Editing a nanobody against the terminal repeat-encoded protein

The target was the terminal repeat-encoded protein: MIKERITNILKRMTFEYFKVTEIDNNLPDMVEAEITNMITKQKHYIYFPYDMLERWYSYQNLKYNLVKEYILNNISEDYYSLKEDVWSNK

The starting nanobody, numbered sequentially rather than by an antibody scheme, was: QVQLVESGGGLVQAGGSLRLSCAASGRTHYILIYGWFRQAPGKEREFVAAIKKKRGTTYYADSVKGRFTISRDNAKNTVYLQMNSLKPEDTAVYYCAARVNYLNVYDEEDYYYWGQGTQVTVSS

The predicted pose of the binder on its target:
């Protein structure tokens, strides 16, 4: 249920300069979203732990704008990604 | 997927020092922030310190500012808490914690991986 809710929100999410290019909801304890900067082609990996999503849902509904602000906040902090496999991170 | 193991706790006299270590293993690239929390007998668990893994920005509870220093060694996937000028009030189980997002560092509910804890006892 919470997995399906976050997946559906991510599928419809839009940004001015970013795009959700991949969603991995097969991880055991979280959903991973790949967000691509459509100008630089840099990729960001944003994590949605199920425990966090359930807590958000219990305090307030899981809303589009809450998810969007979480994504944008985490992108701004992810300036120096240490993940391999993204050639734009070198 | 991430395991955290604390070490370095023990018994120390007031005014003394201890250095806690927390070794992270597993998929440590998920980790964005390390934190230390503590729980004294009969009290709620409380925030002690946090450090951003990538940038190294540090945060401290007011009760430990100037006495405790958090640091990390990313090559070893290890975070440290240097505790100086220890007081009996610092007696607690100290927990290492880690999170995969950049939210408010003070809220223990946002830390998703936890160690088993290490006892620190400060005698007067």
């Amino acid at each position: 249920m919470i997995k399906e809710r976050i997946t559906n929100i991510l599928k419809r999410m839009t940004f001015e300069y970013f795009k959700v290019t991949e969603i991995d909801n097969n991880l055991p304890d979280m959903v991973e979203a790949e967000i691509t900067n459509m100008i630089t082609k840099q990729k960001h990996y944003i994590y949605f732990p199920y425990d966090m999503l359930e807590r958000w849902y219990s305090y307030q509904n899981l809303k589009y704008n809450l998810v969007k602000e979480y994504i944008l906040n985490n992108i701004s902090e992810d300036y120096y990604s240490l993940k391999e496999d993204v050639w734009s991170n070198k | 997927q991430v395991q955290l193991v604390e070490s370095g706790g023990g018994l120390v006299q007031a005014g003394g020092s201890l250095r806690l270590s927390c070794a992270a293993s597993g998929r440590t690239h998920y980790i964005l922030i390390y934190g230390w929390f503590r729980q004294a007998p009969g009290k709620e668990r409380e925030f002690v310190a946090a450090i951003k893994k990538k940038r190294g920005t540090t945060y401290y509870a007011d009760s430990v500012k100037g006495r405790f220093t958090i640091s990390r060694d990313n090559a070893k996937n290890t975070v440290y808490l240097q505790m100086n000028s220890l007081k009996p009030e610092d007696t607690a189980v100290y927990y290492c914690a880690a999170r995969v997002n950049y939210l408010n560092v003070y809220d223990e509910e946002d830390y998703y991986y936890w160690g088993q804890g290490t006892q620190v006892t400060v005698s007067s």

All structures and binding outcomes here were computed, with no measurements behind them.

The first mutant changed the binder's asparagine 101 to arginine. This CDR3 asparagine lay against the target's helical Tyr70 and hydrogen-bonded to it. The sequence containing the edit was predicted to bind more loosely than the parent, meaning the best design so far. No reliable pose emerged, though arginine may have been too long for the site.

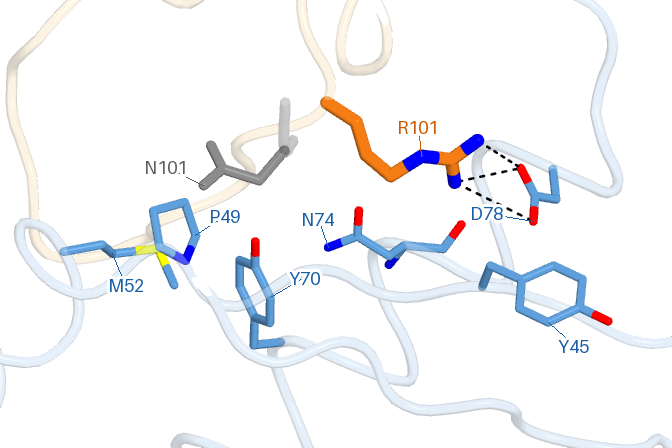
Asparagine 101 to arginine near target Tyr70 and Asn74, with the old side chain gray, the new one orange and target residues blue. Dashes in these pictures mark polar contacts in a single prediction; some don't hold up in repeat predictions, and the text doesn't count them.

The next mutant paired lysine 54 to isoleucine, in CDR2, with asparagine 101 to phenylalanine. Lys54 formed a salt bridge with target Asp78 and touched Ser81, while Asn101 held target Tyr70. The pair was predicted to be affinity-reducing. Its pose was uncertain, and losing either polar side chain could have been responsible.

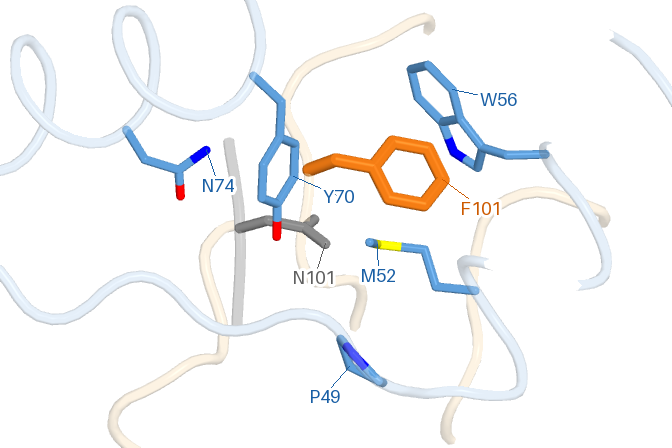
Asparagine 101 to phenylalanine near target Met52 and Tyr70.

Leucine 32 to lysine, in CDR1, came with arginine 55 to histidine, in CDR2. Leu32 had no steady partner, and the binder's Arg55 only grazed target Tyr80. With both edits the complex was expected to be more stable, and this mutant became the parent. Lys32 hydrogen-bonded to the target's Tyr45 backbone, lay against Tyr47 and took over the Asp78 salt bridge from binder Lys54. His55 met target Asp78 and Ser81, bonding to the Asp78 backbone. Engaging two nearly idle positions probably helped, though their contributions could not be separated.

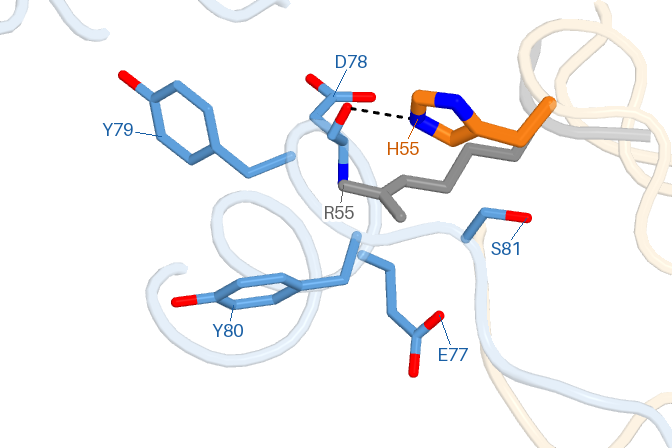
Arginine 55 to histidine near target Asp78, Tyr80 and Ser81, with the old binder laid onto the new pose.

Tyrosine 30 to arginine replaced a CDR1 ring resting on target Leu27 and Tyr47. The variant showed about the same predicted binding, so the parent stayed. Arg30 touched the same residues, suggesting that its long carbon chain could stand in for the ring.

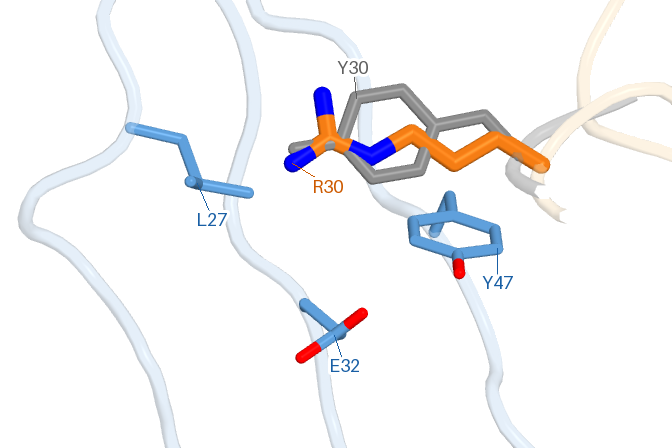
Tyrosine 30 to arginine near target Leu27, Glu32 and Tyr47.

Valine 100 to tryptophan altered a CDR3 residue nestled against target Met30, Tyr47 and Pro49. This sequence was predicted to bind far more loosely. It could not be placed with confidence, plausibly because a space suited to valine could not hold an indole ring.

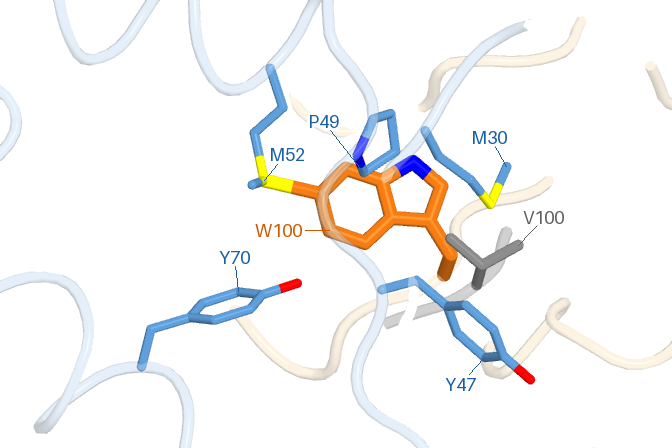
Valine 100 to tryptophan near target Met30, Tyr47 and Pro49.

Tyrosine 102 to leucine was combined with leucine 103 to tryptophan in CDR3. Tyr102 lay along target Asn74 and Glu77 and hydrogen-bonded to Asn74 and Asp78; Leu103 touched target Met52 and Tyr70. The prediction classed the pair as affinity-reducing. No dependable pose was found, but swapping ring and aliphatic side chains may have spoiled the fit against the helices.

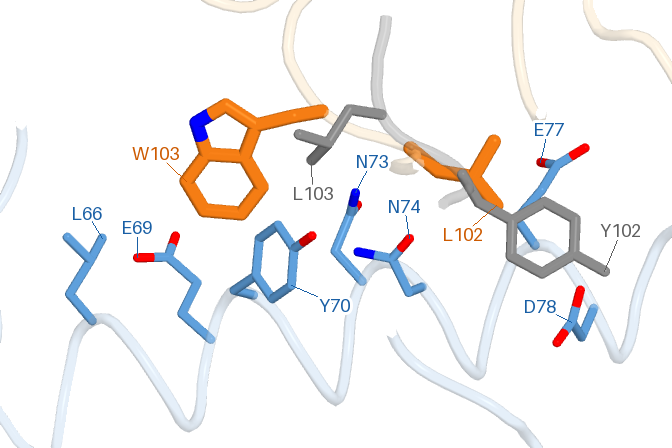
Tyrosine 102 to leucine and leucine 103 to tryptophan near target Tyr70, Asn74 and Glu77.

Tyrosine 30 to arginine returned alongside tyrosine 113 to histidine, in CDR3. Tyr30 rested on target Leu27 and Tyr47, while Tyr113 brushed target Asp29 and Met30. The modelled complex was more stable, and both edits were carried forward. Arg30 now formed a salt bridge with target Asp29 and touched Met30 and Tyr47, while His113 remained peripheral. Binder Glu109 and Tyr112 gained hydrogen bonds to target Arg55. Since Arg30 alone had been neutral, the smaller histidine seemed to matter, perhaps by letting its neighbours settle.

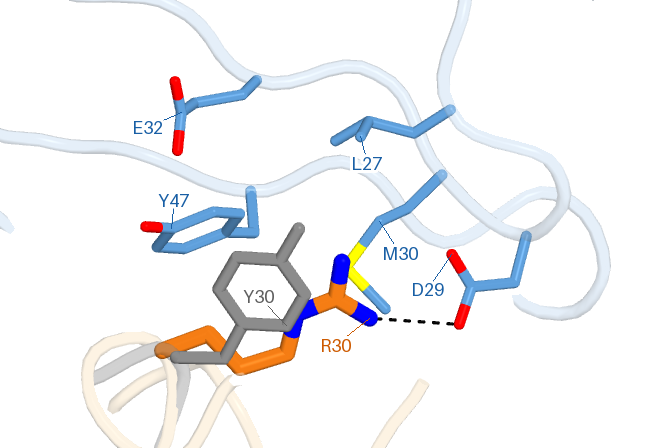
Tyrosine 30 to arginine near target Asp29, Met30 and Tyr47.

Glutamate 109 to arginine reversed the charge of a CDR3 residue that held target Arg55 through a salt bridge and a backbone hydrogen bond. The variant showed essentially unchanged predicted binding and was not kept. Arg109 still lay against target Arg55 despite their like charges, suggesting that this salt bridge contributed little.

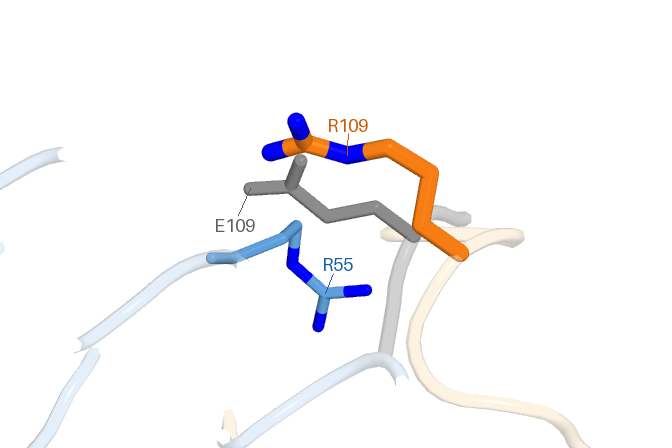
Glutamate 109 to arginine beside target Arg55.

Threonine 57 to glycine, in CDR2, accompanied asparagine 101 to arginine. The old residues hydrogen-bonded to target Ser81 and Tyr70, respectively. The sequence containing both was predicted to bind far more loosely. Its placement was unresolved; glycine may have loosened CDR2, compounding an arginine already disfavoured on its own.

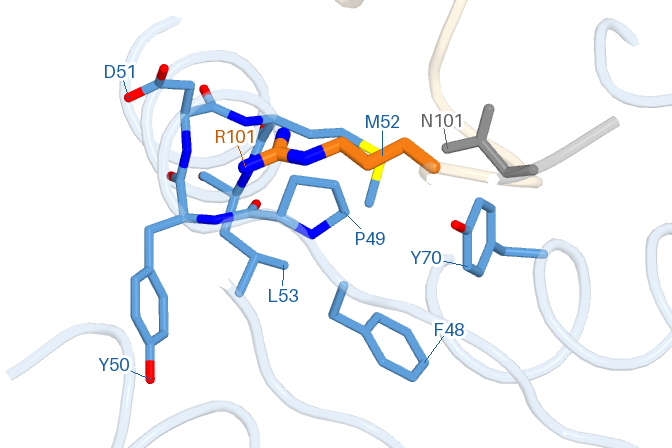
Asparagine 101 to arginine near target Pro49, Met52 and Tyr70, with the mutant laid onto the parent's pose.

Asparagine 101 to arginine was then joined by tyrosine 102 to arginine. Between them, the old residues contacted target Tyr70, Asn74, Glu77 and Asp78. The computed effect was strongly affinity-reducing. There was no trustworthy pose to inspect, but positive charge apparently could not replace their fit, even near acidic residues.

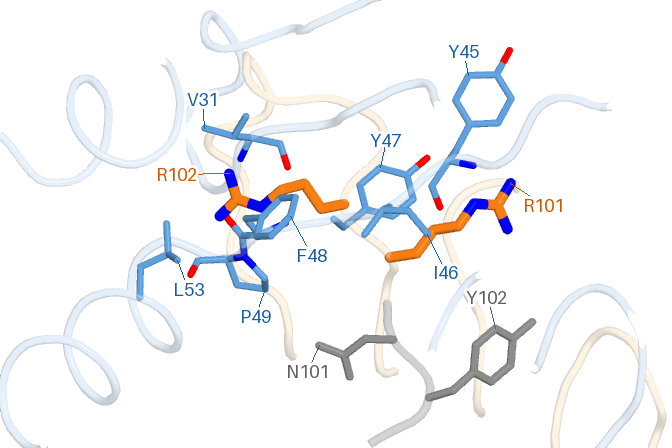
Asparagine 101 and tyrosine 102 to arginine near target Tyr45, Tyr47 and Pro49, with the mutant laid onto the parent's pose.

Histidine 113 to tryptophan changed a residue that skimmed target Asp29 and Met30. With this edit the complex was expected to be less stable. Trp113 settled against target Met30, which binder Arg30 no longer touched, and binder Lys52 and Lys54 lost hydrogen bonds. The large ring may have gained its contact at the expense of others.

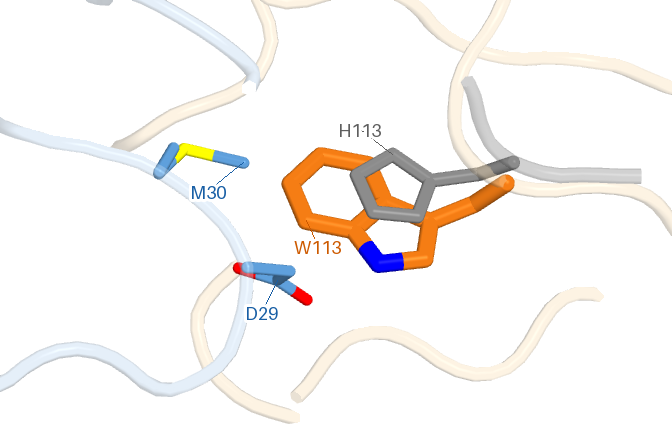
Histidine 113 to tryptophan near target Asp29 and Met30.

Asparagine 101 to tryptophan and leucine 103 to valine changed two neighbours of target Tyr70, with Leu103 also reaching target Trp87. The variant showed greatly reduced predicted binding. It had no clear pose, so crowding at 101 and lost reach at 103 both remained possible causes.

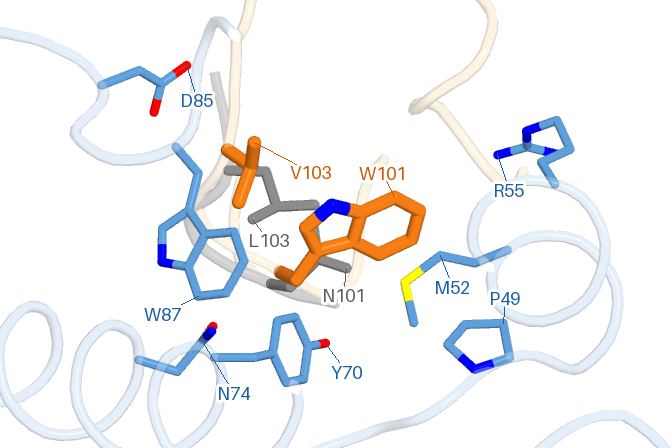
Asparagine 101 to tryptophan and leucine 103 to valine near target Tyr70 and Trp87.

Threonine 57 to serine came with tyrosine 112 to arginine, in CDR3. Thr57 hydrogen-bonded to target Ser81; Tyr112 touched target Pro49 and Met52 and bonded to Arg55. This sequence was predicted to bind more loosely. Arg112 formed salt bridges with target Asp29 and Asp51, but the pose shifted, Ser57 lost steady contact and binder Arg30 lost its bridge to Asp29. The arginines may have competed for one partner.

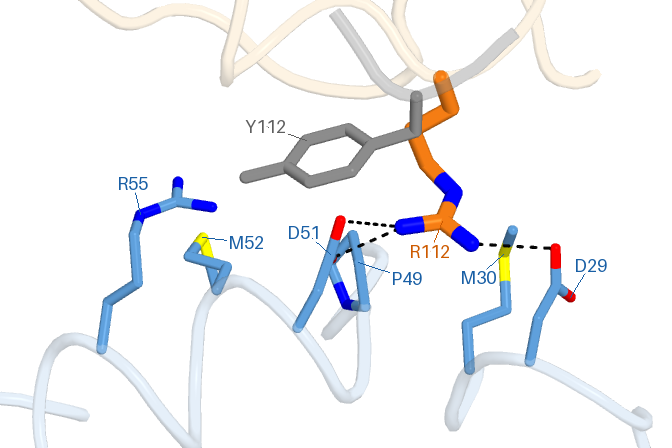
Tyrosine 112 to arginine near target Asp29, Pro49 and Asp51.

Tyrosine 59 to methionine, in CDR2, was paired with asparagine 101 to threonine. Tyr59 hydrogen-bonded to the target backbone at Leu82 and Lys83, and Asn101 to target Tyr70. The predicted label was affinity-reducing. Met59 found no steady partner, and Thr101 touched Tyr70 without bonding to it. Either loss could have explained the result.

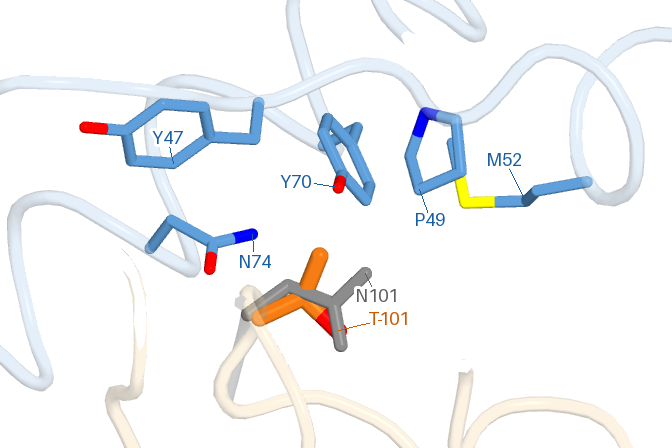
Asparagine 101 to threonine near target Tyr70 and Asn74.

Arginine 30 to aspartate and glutamate 109 to glutamine altered the salt-bridge partners of target Asp29 and Arg55, respectively. The modelled complex was less stable. Both bridges vanished, and Asp30, though hydrogen-bonded to target Tyr47, sat near the target's negative Glu32. Given the earlier tolerance at 109, repulsion at 30 seemed the likelier cause, although it was not tested alone.

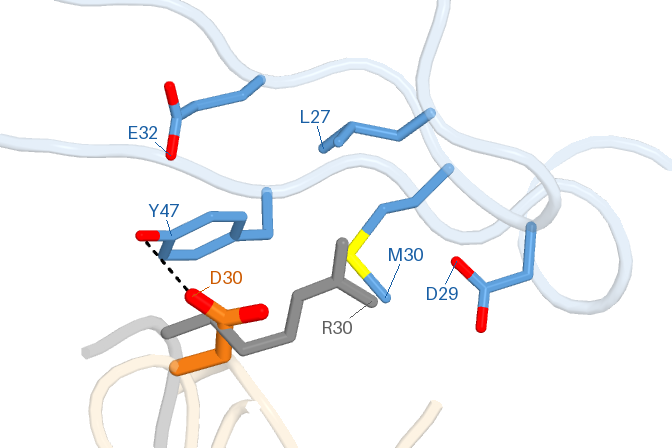
Arginine 30 to aspartate near target Asp29, Glu32 and Tyr47.

Tyrosine 112 to valine replaced the ring that touched target Pro49 and Met52 and hydrogen-bonded to Arg55. The variant showed improved predicted binding and became the parent. Val112 kept only the Pro49 contact, so the contacts did not explain the gain; a compact side chain may simply have fitted with less strain.

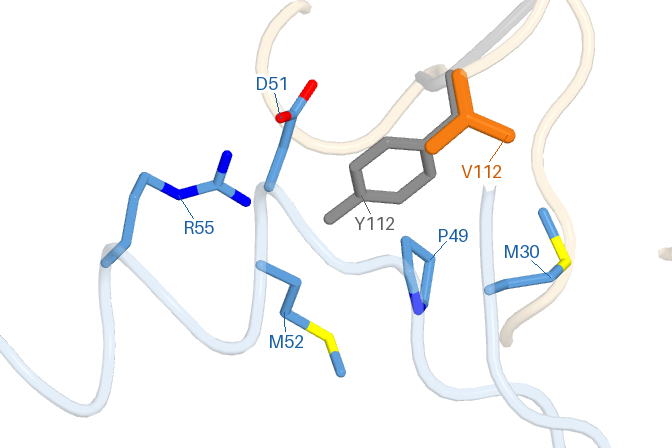
Tyrosine 112 to valine near target Pro49, Met52 and Arg55.

Arginine 27 to glutamine, in CDR1, accompanied leucine 103 to arginine. Arg27 grazed target Leu27, and Leu103 rested on target Tyr70. The sequence containing both was predicted to bind more loosely. Gln27 made no steady contact. Arg103 touched target Tyr70 and Trp87 and bonded to Asn89, but approached the target's positive Arg55, while binder Arg30 lost its salt bridge. Repulsion may have outweighed the added contacts.

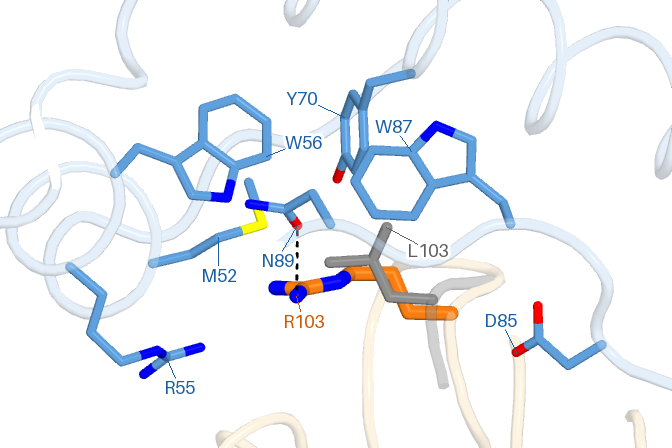
Leucine 103 to arginine near target Arg55, Tyr70, Trp87 and Asn89.

The best design carried Arg30, Lys32, His55, Val112 and His113. It was predicted to bind far better than the start, with moderate confidence in its interface. Its sequence was: QVQLVESGGGLVQAGGSLRLSCAASGRTHRIKIYGWFRQAPGKEREFVAAIKKKHGTTYYADSVKGRFTISRDNAKNTVYLQMNSLKPEDTAVYYCAARVNYLNVYDEEDYVHWGQGTQVTVSS

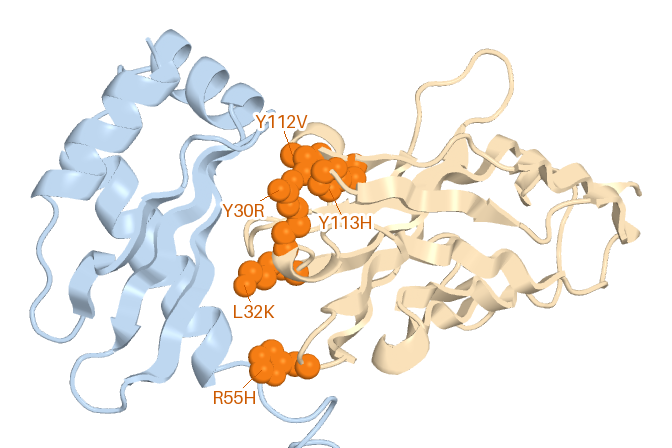
The final complex, with the target pale blue, the binder pale orange and side chains differing from the start as orange spheres.

The predictions favoured a binder that kept its CDR3 core: compact Val100 against target Met30, Tyr47 and Pro49; small, hydrogen-bonding Asn101 and aliphatic Leu103 against target Tyr70; and aromatic Tyr102 along target Asn74 and Glu77. The evidence for 102 and 103 came only from paired edits.

Around that core, they favoured long, positive side chains at 30 and 32, beside target Tyr47 and nearby acids, and polar CDR2 residues (Lys52, Lys54 and His55) facing target Glu77, Asp78 and Ser81. Modest size suited 112 and 113. Binder Glu109 and Asp110 paired with target Arg55, though the charge at 109 appeared dispensable. The predictions argued against tryptophan at 100 or 113 and replacement of Asn101 and, less directly, against an acid at 30 or arginine at 103 or 112.